The target is a bacterial methionine aminopeptidase.

Target sequence: MVPRDTSKMFIVGKPTIMGERLCRITQESLYLALRMVKPGINLREIGAAIQKFVEAEGFSVVREYCGHGIGRGFHEEPQVLHYDSRETNVVLKPGMTFTIEPMVNAGKKEIRTMKDGWTVKTKDRSLSAQYEHTIVVTDNGCEILTLRKDDTIPAIISHDE

Starting minibinder sequence: VETLDLDDFEGMASKKKIRRLAKLMLEVSRKDPSINLFQVSVKDGGLRARPASSGRSREFEVR

Folding the sequences together gives this model.
Amino acid sequence: MVPRDTSKMFIVGKPTIMGERLCRITQESLYLALRMVKPGINLREIGAAIQKFVEAEGFSVVREYCGHGIGRGFHEEPQVLHYDSRETNVVLKPGMTFTIEPMVNAGKKEIRTMKDGWTVKTKDRSLSAQYEHTIVVTDNGCEILTLRKDDTIPAIISHDE
Amino acid sequence: VETLDLDDFEGMASKKKIRRLAKLMLEVSRKDPSINLFQVSVKDGGLRARPASSGRSREFEVR
Repeated sequence: MVPRDTSKMFIVGKPTIMGERLCRITQESLYLALRMVKPGINLREIGAAIQKFVEAEGFSVVREYCGHGIGRGFHEEPQVLHYDSRETNVVLKPGMTFTIEPMVNAGKKEIRTMKDGWTVKTKDRSLSAQYEHTIVVTDNGCEILTLRKDDTIPAIISHDE
Repeated sequence: VETLDLDDFEGMASKKKIRRLAKLMLEVSRKDPSINLFQVSVKDGGLRARPASSGRSREFEVR
């Protein structure tokens, strides 16, 4: 049975303009990445595209968190970076199952973990948002295993067209 | 306008858990209005939330 992790943002009460924009851009960066997934693409390309999109909006990608493979054992391959790295060289193949989970800061990328070991804050106190889906690579795209009713992307993405 | 629609997690967590989490998030925001943006996750079958703003980012898990 494959674990299925997913995340989204919720706004209670009246959102700030920045908070609403941050959430929208973060979700769109996830969707951008999901539409790129297919056999033969390199994960470096996906991370670079996420970073470029996010930074064009004046936001930043948190470096400390990455997507990960789903299966047996913790920290399974692939690691899915949400930014460009020269060390990333993973070509996707059908059946690979992993998360994509960009965490985006409205300000600078730096975070810190507080003394309690759980609390994570942006170093500059700016807002942060995260969206996450678990997917499987298909023969011509991907299937989103954690699609929700409010998603505006199809569960099965195909590139045969 | 309040935007608290946890129905989006139908099929991933029970409605009872979703409703309880929503109440907890509203109470946190009522006590501190500066905390009104939350990340809500389903991880390993558990429904969790944490504030995304600065301040306390503790998770709320509903059983």

All structures here are computed rather than measured, and every verdict on binding is a prediction drawn from a modelled interface.

Q: How does the starting binder fare with glutamine in place of Glu2, in a loop, and asparagine in place of Val40, in its first strand?

A: Predicted affinity decreases sharply, so the start remains the running best. Binder Val40 pairs with the backbone of target Lys8 and rests against target Phe10, while binder Glu2 hardly reaches the target. The variant cannot be placed reliably. A polar amide probably suits the aromatic ring poorly, though neither mutation is tested alone.

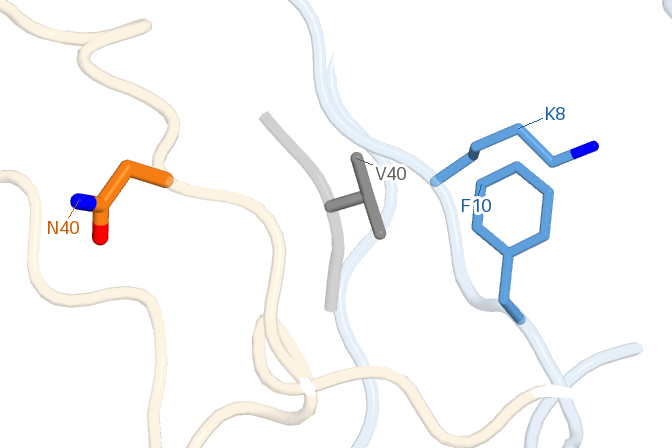
Asparagine (orange) in place of Val40 (gray) near target Lys8 and Phe10 (blue), with the variant laid onto the earlier pose. The close-ups each come from a single predicted structure, whose polar contacts are dashed; the text follows the consensus of the predictions, so the two can differ.

Q: What follows from asparagine in place of Gln39, in the first strand, and valine in place of loop residue Gly55?

A: The variant scores above the start and becomes the running best. Binder Gly55 offers only a backbone hydrogen bond to target Lys121. Valine nestles against target Tyr65, Met103, Val120 and Lys121 and pairs with the Val120 backbone, plausibly filling a largely hydrophobic patch. The shorter binder Asn39 stays against target Met9 and hydrogen-bonds to target Ser7 and the Gln130 backbone. Either mutation could contribute.

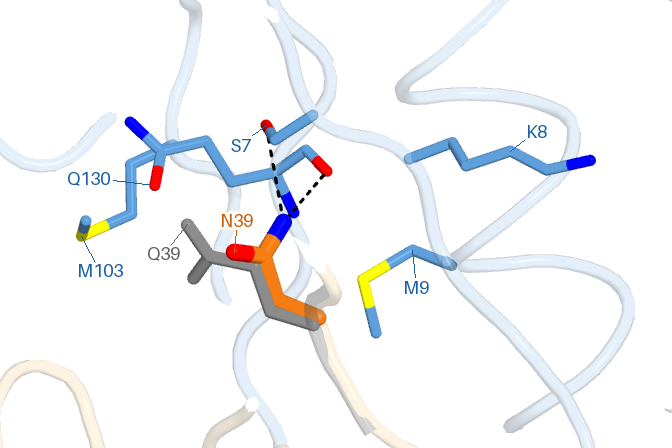
Asparagine in place of Gln39, with target Ser7, Met9 and Gln130.

Q: What about serine in place of Asp7 and valine in place of Asp8, in the binder's opening loop?

A: Predicted affinity increases, and both mutations are carried forward. Binder Asp8 forms a salt bridge with target Lys8 but also lies near the like charge of target Asp150. Valine gives up the bridge and lies against target Arg148, Lys149 and Asp150, while binder Ser7 adds a hydrogen bond to that Lys149. Relief of charge repulsion may be part of the benefit.

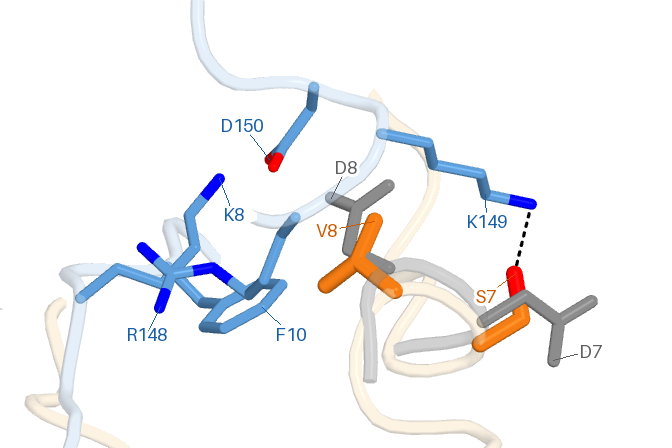
Valine in place of Asp8 and serine in place of Asp7, near target Lys8, Arg148, Lys149 and Asp150.

Q: In the same loop, how do valine in place of Glu2 and phenylalanine in place of Leu4 compare?

A: They score about level with the running best, which stays. Binder Phe4 touches target Phe10 and Val12 just as leucine does, so the larger ring seems to add little. Binder position 2 loses only a glancing contact with target Gly13.

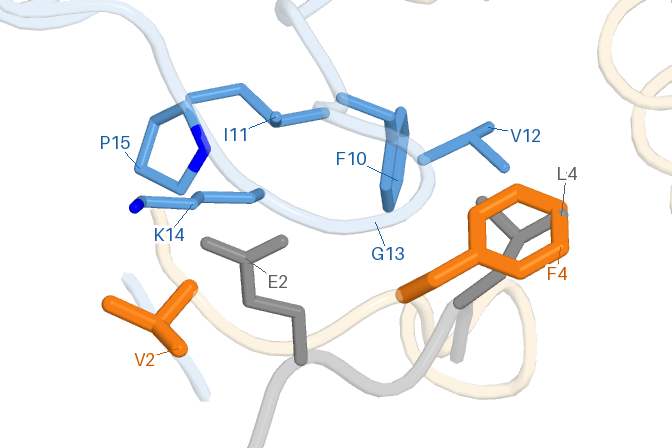
Phenylalanine in place of Leu4 and valine in place of Glu2, near target Phe10, Val12 and Gly13.

Q: What happens with alanine in place of loop residue Glu2 and serine in place of Val42, in the first strand?

A: Predicted affinity is essentially unchanged, and neither is kept. Binder Ala2 settles against target Gly13. Binder Ser42 preserves valine's backbone pairing with target Thr6, a bond that needs no particular side chain, which may explain the tolerance.

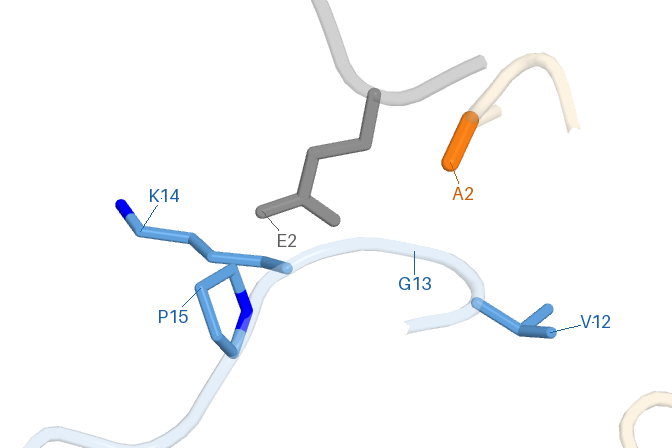
Alanine in place of Glu2, beside target Val12, Gly13 and Lys14.

Q: How does the binder respond to leucine in place of strand residue Asn39 and serine in place of loop residue Val55?

A: The pair is expected to hurt and is set aside. Binder Leu39 still touches target Ser7, Met9 and Gln130, but its side chain cannot make asparagine's hydrogen bonds. Binder Ser55 merely grazes target Lys121, losing valine's contacts with target Tyr65, Met103 and Val120. Either loss could account for the decline.

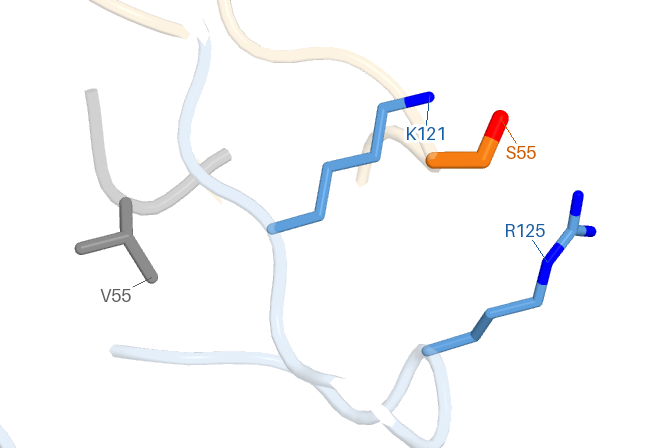
Serine in place of Val55 near target Lys121 and Arg125, with the old binder laid onto the new pose.

Q: What is the effect of lysine in place of loop residue Phe9 and asparagine in place of strand residue Val42?

A: The variant scores far below the running best. Binder Phe9 lies against target Lys8, Phe10 and Arg148, whereas lysine finds no lasting contact, perhaps repelled by those positive neighbours. Binder Leu6 also lets go of target Phe10. Binder Asn42 keeps the backbone pairing with target Thr6, making the lost ring the likelier cause.

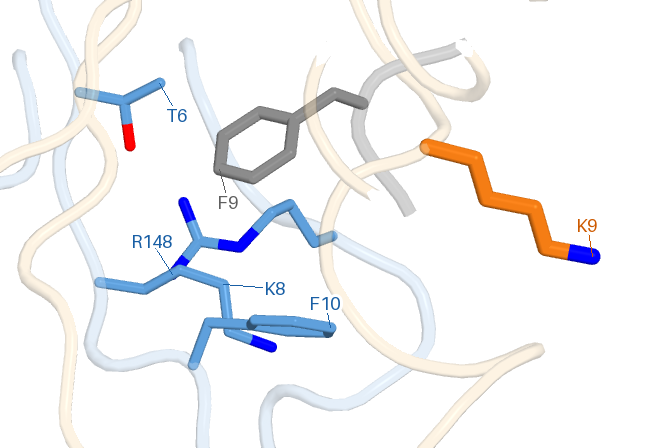
Lysine in place of Phe9, with target Lys8, Phe10 and Arg148.

Q: What comes of asparagine in place of both Val40, in the first strand, and Ala52, in a loop?

A: Predicted affinity falls steeply, and both are discarded. Binder Ala52 touches target Leu127 and pairs with the backbone of target Ser128, while binder Val40 covers target Phe10. The modelled placement is too uncertain to say what replaces these contacts. Both variants carrying Asn40 behave this way, which casts suspicion on it without clearing Asn52.

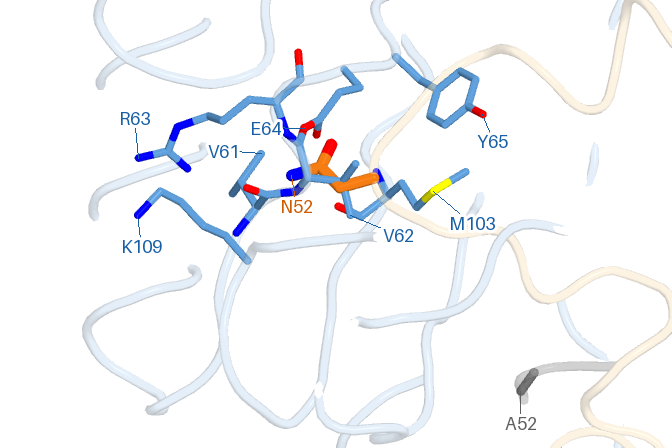
Asparagine in place of Ala52 near target Glu64, Tyr65 and Met103, with the variant laid onto the earlier pose.

Q: How about glycine in place of loop residue Asp5 and threonine in place of strand residue Ser41?

A: The result is roughly a tie, so the running best stands. Binder position 5 only brushes target Phe10 either way, and binder Thr41 meets target Ser7 as serine does. Hydrogen bonds from binder Ser7 to target Lys149 and from binder Asn39 to target Ser7 disappear at no evident cost.

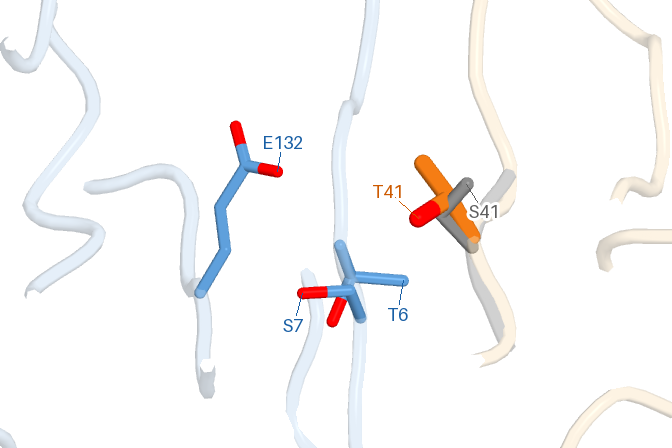
Threonine in place of Ser41, with target Thr6, Ser7 and Glu132.

Q: What do lysine in place of Ser54 and methionine in place of Ser57, both loop positions, do?

A: They leave predicted affinity about where it is and are not adopted. Binder Lys54 makes fuller contact with target Thr119 and Lys121, while binder Met57 gives up serine's backbone hydrogen bond to target Trp118. These changes may offset each other, or both may be minor.

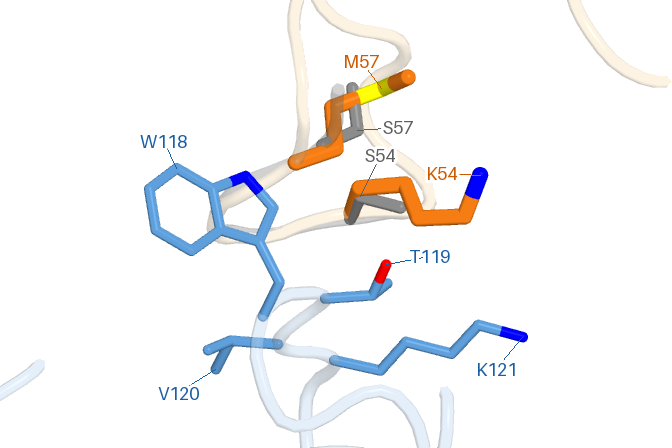
Lysine in place of Ser54 and methionine in place of Ser57, along target Trp118 to Lys121.

Q: How does a variant fare with tyrosine in place of loop residue Phe9 and glutamate in place of Lys17, in the first helix?

A: It scores alongside the running best without replacing it. Binder Tyr9 retains the ring's contacts with target Lys8, Phe10 and Arg148 and adds a hydrogen bond to the Lys8 backbone. Binder position 17 has no stable contact with either charge. An extra hydrogen bond does not guarantee a predicted gain.

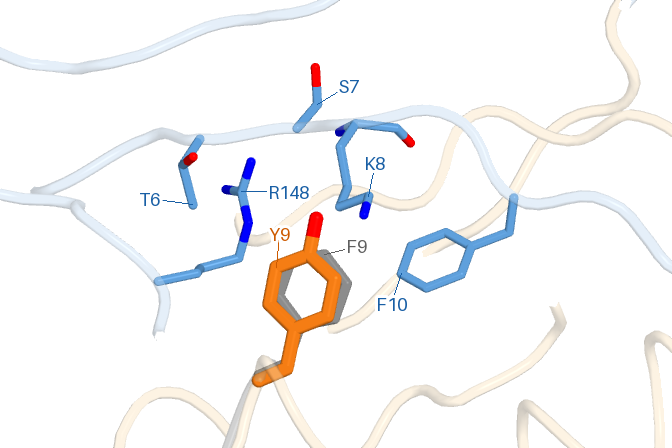
Tyrosine in place of Phe9, with target Lys8, Phe10 and Arg148.

Q: What results from isoleucine in place of Leu4 and lysine in place of Leu6, in the opening loop?

A: This combination is expected to hurt badly and is dropped. Binder Ile4 maintains the contacts with target Phe10 and Val12, but binder Lys6 loses leucine's hold on that Phe10, and binder Val8 parts from target Arg148. Putting a charge where a nonpolar side chain covers the ring is the probable problem.

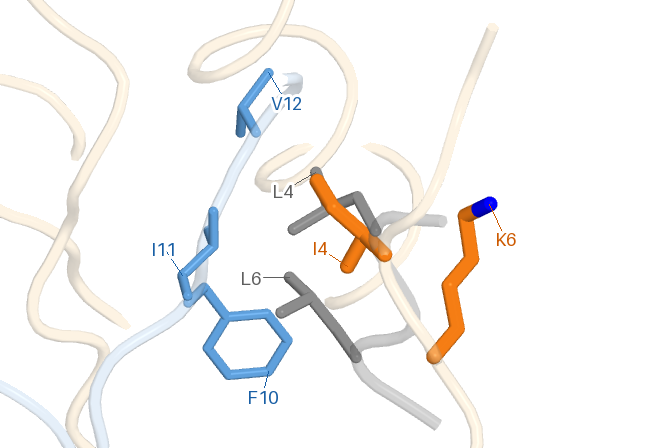
Isoleucine in place of Leu4 and lysine in place of Leu6, near target Phe10, Ile11 and Val12.

Q: What about arginine in place of loop residue Asp44 and glycine in place of Arg50, in the second strand?

A: Predicted affinity decreases, so neither is retained. Binder Arg44, like the aspartate, only skims target Asp5, and it also brushes target Pro3. Binder Gly50 loses arginine's hydrogen bond to target Gln130 and may loosen its own strand, making it the more plausible cause.

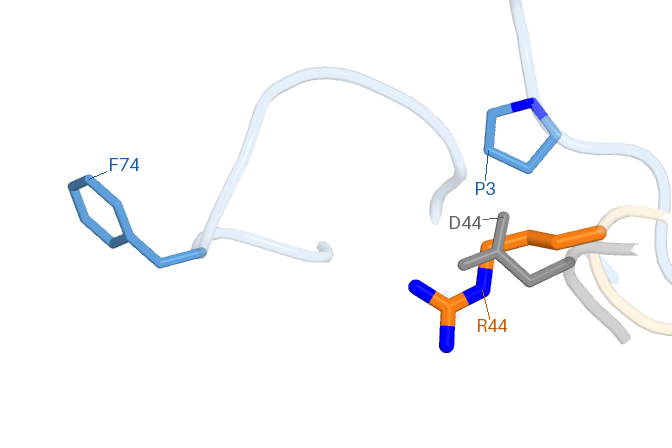
Arginine in place of Asp44, with target Pro3 and Phe74.

Q: What happens with tyrosine in place of loop residue Phe9 and isoleucine in place of Met25, in the first helix?

A: Together they are expected to help, and this variant becomes the running best. Binder Tyr9 again adds a hydrogen bond to the backbone of target Lys8. Binder position 25 shifts its faint contact from target Phe10 to Val12, which binder Glu2 and Leu26 now also touch. Since the earlier Tyr9 variant only ties, repacking around Ile25 may matter, but that mutation is not isolated.

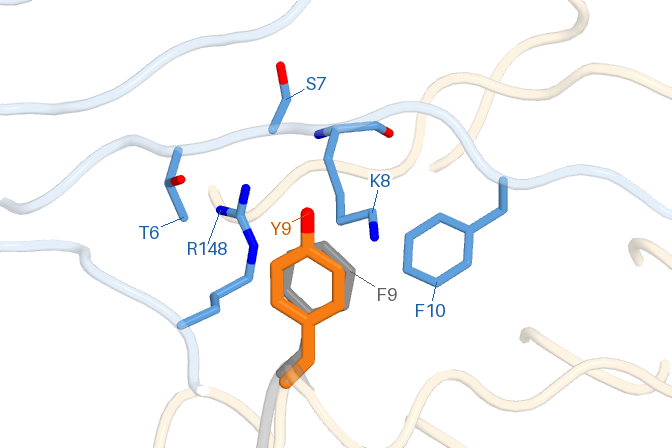
Tyrosine in place of Phe9, among target Ser7, Lys8, Phe10 and Arg148.

Q: How do tryptophan in place of strand residue Asn39 and lysine in place of loop residue Val55 perform?

A: They score far below the running best. Binder Trp39 still hydrogen-bonds to target Ser7 and Gln130, although its bulk could be awkward. Binder Lys55 trades valine's contacts with target Tyr65, Met103 and Val120 for a backbone bond to target Lys121, and binder Arg56 loses its hydrogen bonds to target Trp118 and Val120. The loop appears to lose a hydrophobic anchor, though the two effects cannot be separated.

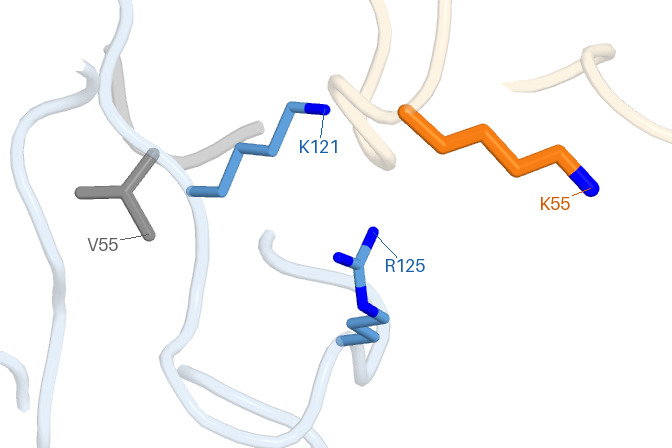
Lysine in place of Val55 near target Lys121 and Arg125, with the old binder laid onto the new pose.

Q: What follows from phenylalanine in place of Leu6 and alanine in place of Arg56, both in loops?

A: Predicted affinity drops, leaving the running best as it is. Binder Phe6 still meets target Phe10. Binder Ala56 keeps the backbone pairing with target Val120 but loses arginine's packing and hydrogen bond with target Trp118. That loss may be responsible, although contacts also shift around target Phe10 and Val12.

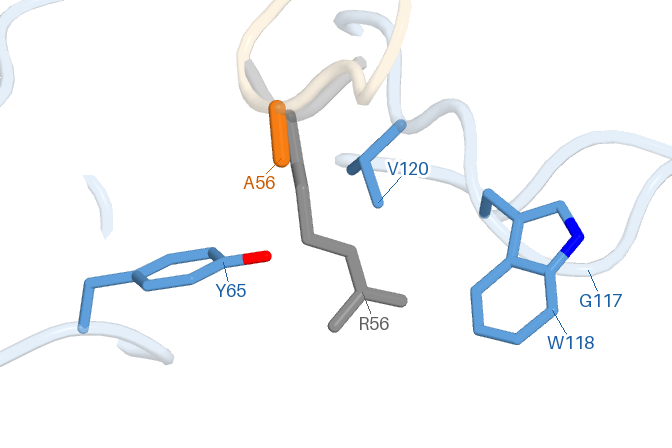
Alanine in place of Arg56, with target Tyr65, Trp118 and Val120.

Q: What is the effect of phenylalanine in place of loop residue Tyr9 and serine in place of strand residue Lys43?

A: Predicted affinity holds about steady, and neither is kept. Binder Phe9 preserves the ring contacts without the hydrogen bond to target Lys8. Binder Ser43 loses lysine's salt bridges to target Glu101 and Glu132, and the contacts do not explain why this costs so little.

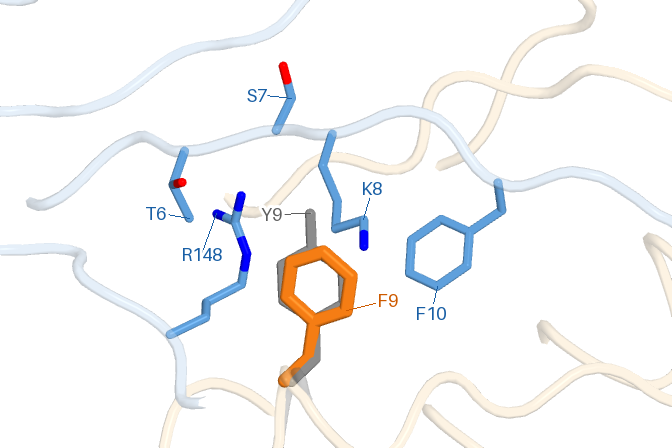
Phenylalanine in place of Tyr9, with target Lys8, Phe10 and Arg148.

The best design overall scores far above the start and carries the mutations giving Ser7, Val8, Tyr9, Ile25, Asn39 and Val55.

Its sequence: VETLDLSVYEGMASKKKIRRLAKLILEVSRKDPSINLFNVSVKDGGLRARPASSVRSREFEVR

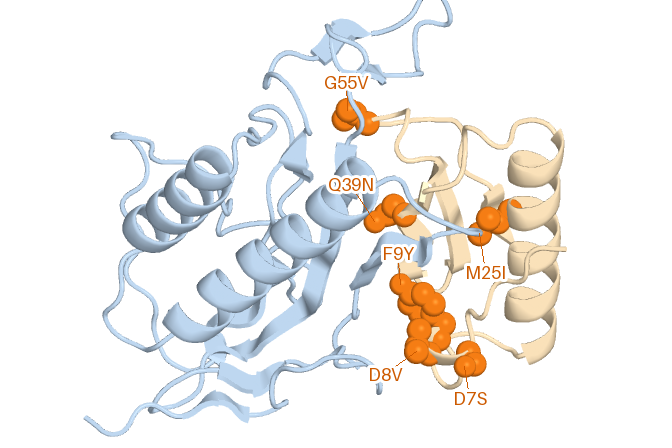
The final complex, with the target pale blue, the binder pale orange and the side chains that differ from the start as orange spheres.

The predictions favor a binder whose residues 36, 38, 40 and 42 pair with the target backbone from Val12 to Thr6. Around target Phe10 they favor nonpolar cover: leucine at binder position 6, valine at 40, and phenylalanine or tyrosine at 9. Near target Asp150, serine and valine at binder positions 7 and 8 are preferred to two aspartates.

Elsewhere, the predictions favor valine at binder position 55, against target Tyr65, Met103 and Val120, together with a compact, hydrogen-bonding asparagine at binder position 39. Binder arginines at 50 and 56, which reach target Gln130 and Trp118 respectively, appear worth keeping, while binder positions 2, 4, 5, 41, 43, 54 and 57 tolerate some change.

Because the mutations come in pairs, individual blame remains an inference. The predictions nonetheless argue against lysine at binder positions 6, 9 or 55, serine at 55 and asparagine at 40, each of which puts a polar side chain where a nonpolar one covers the target.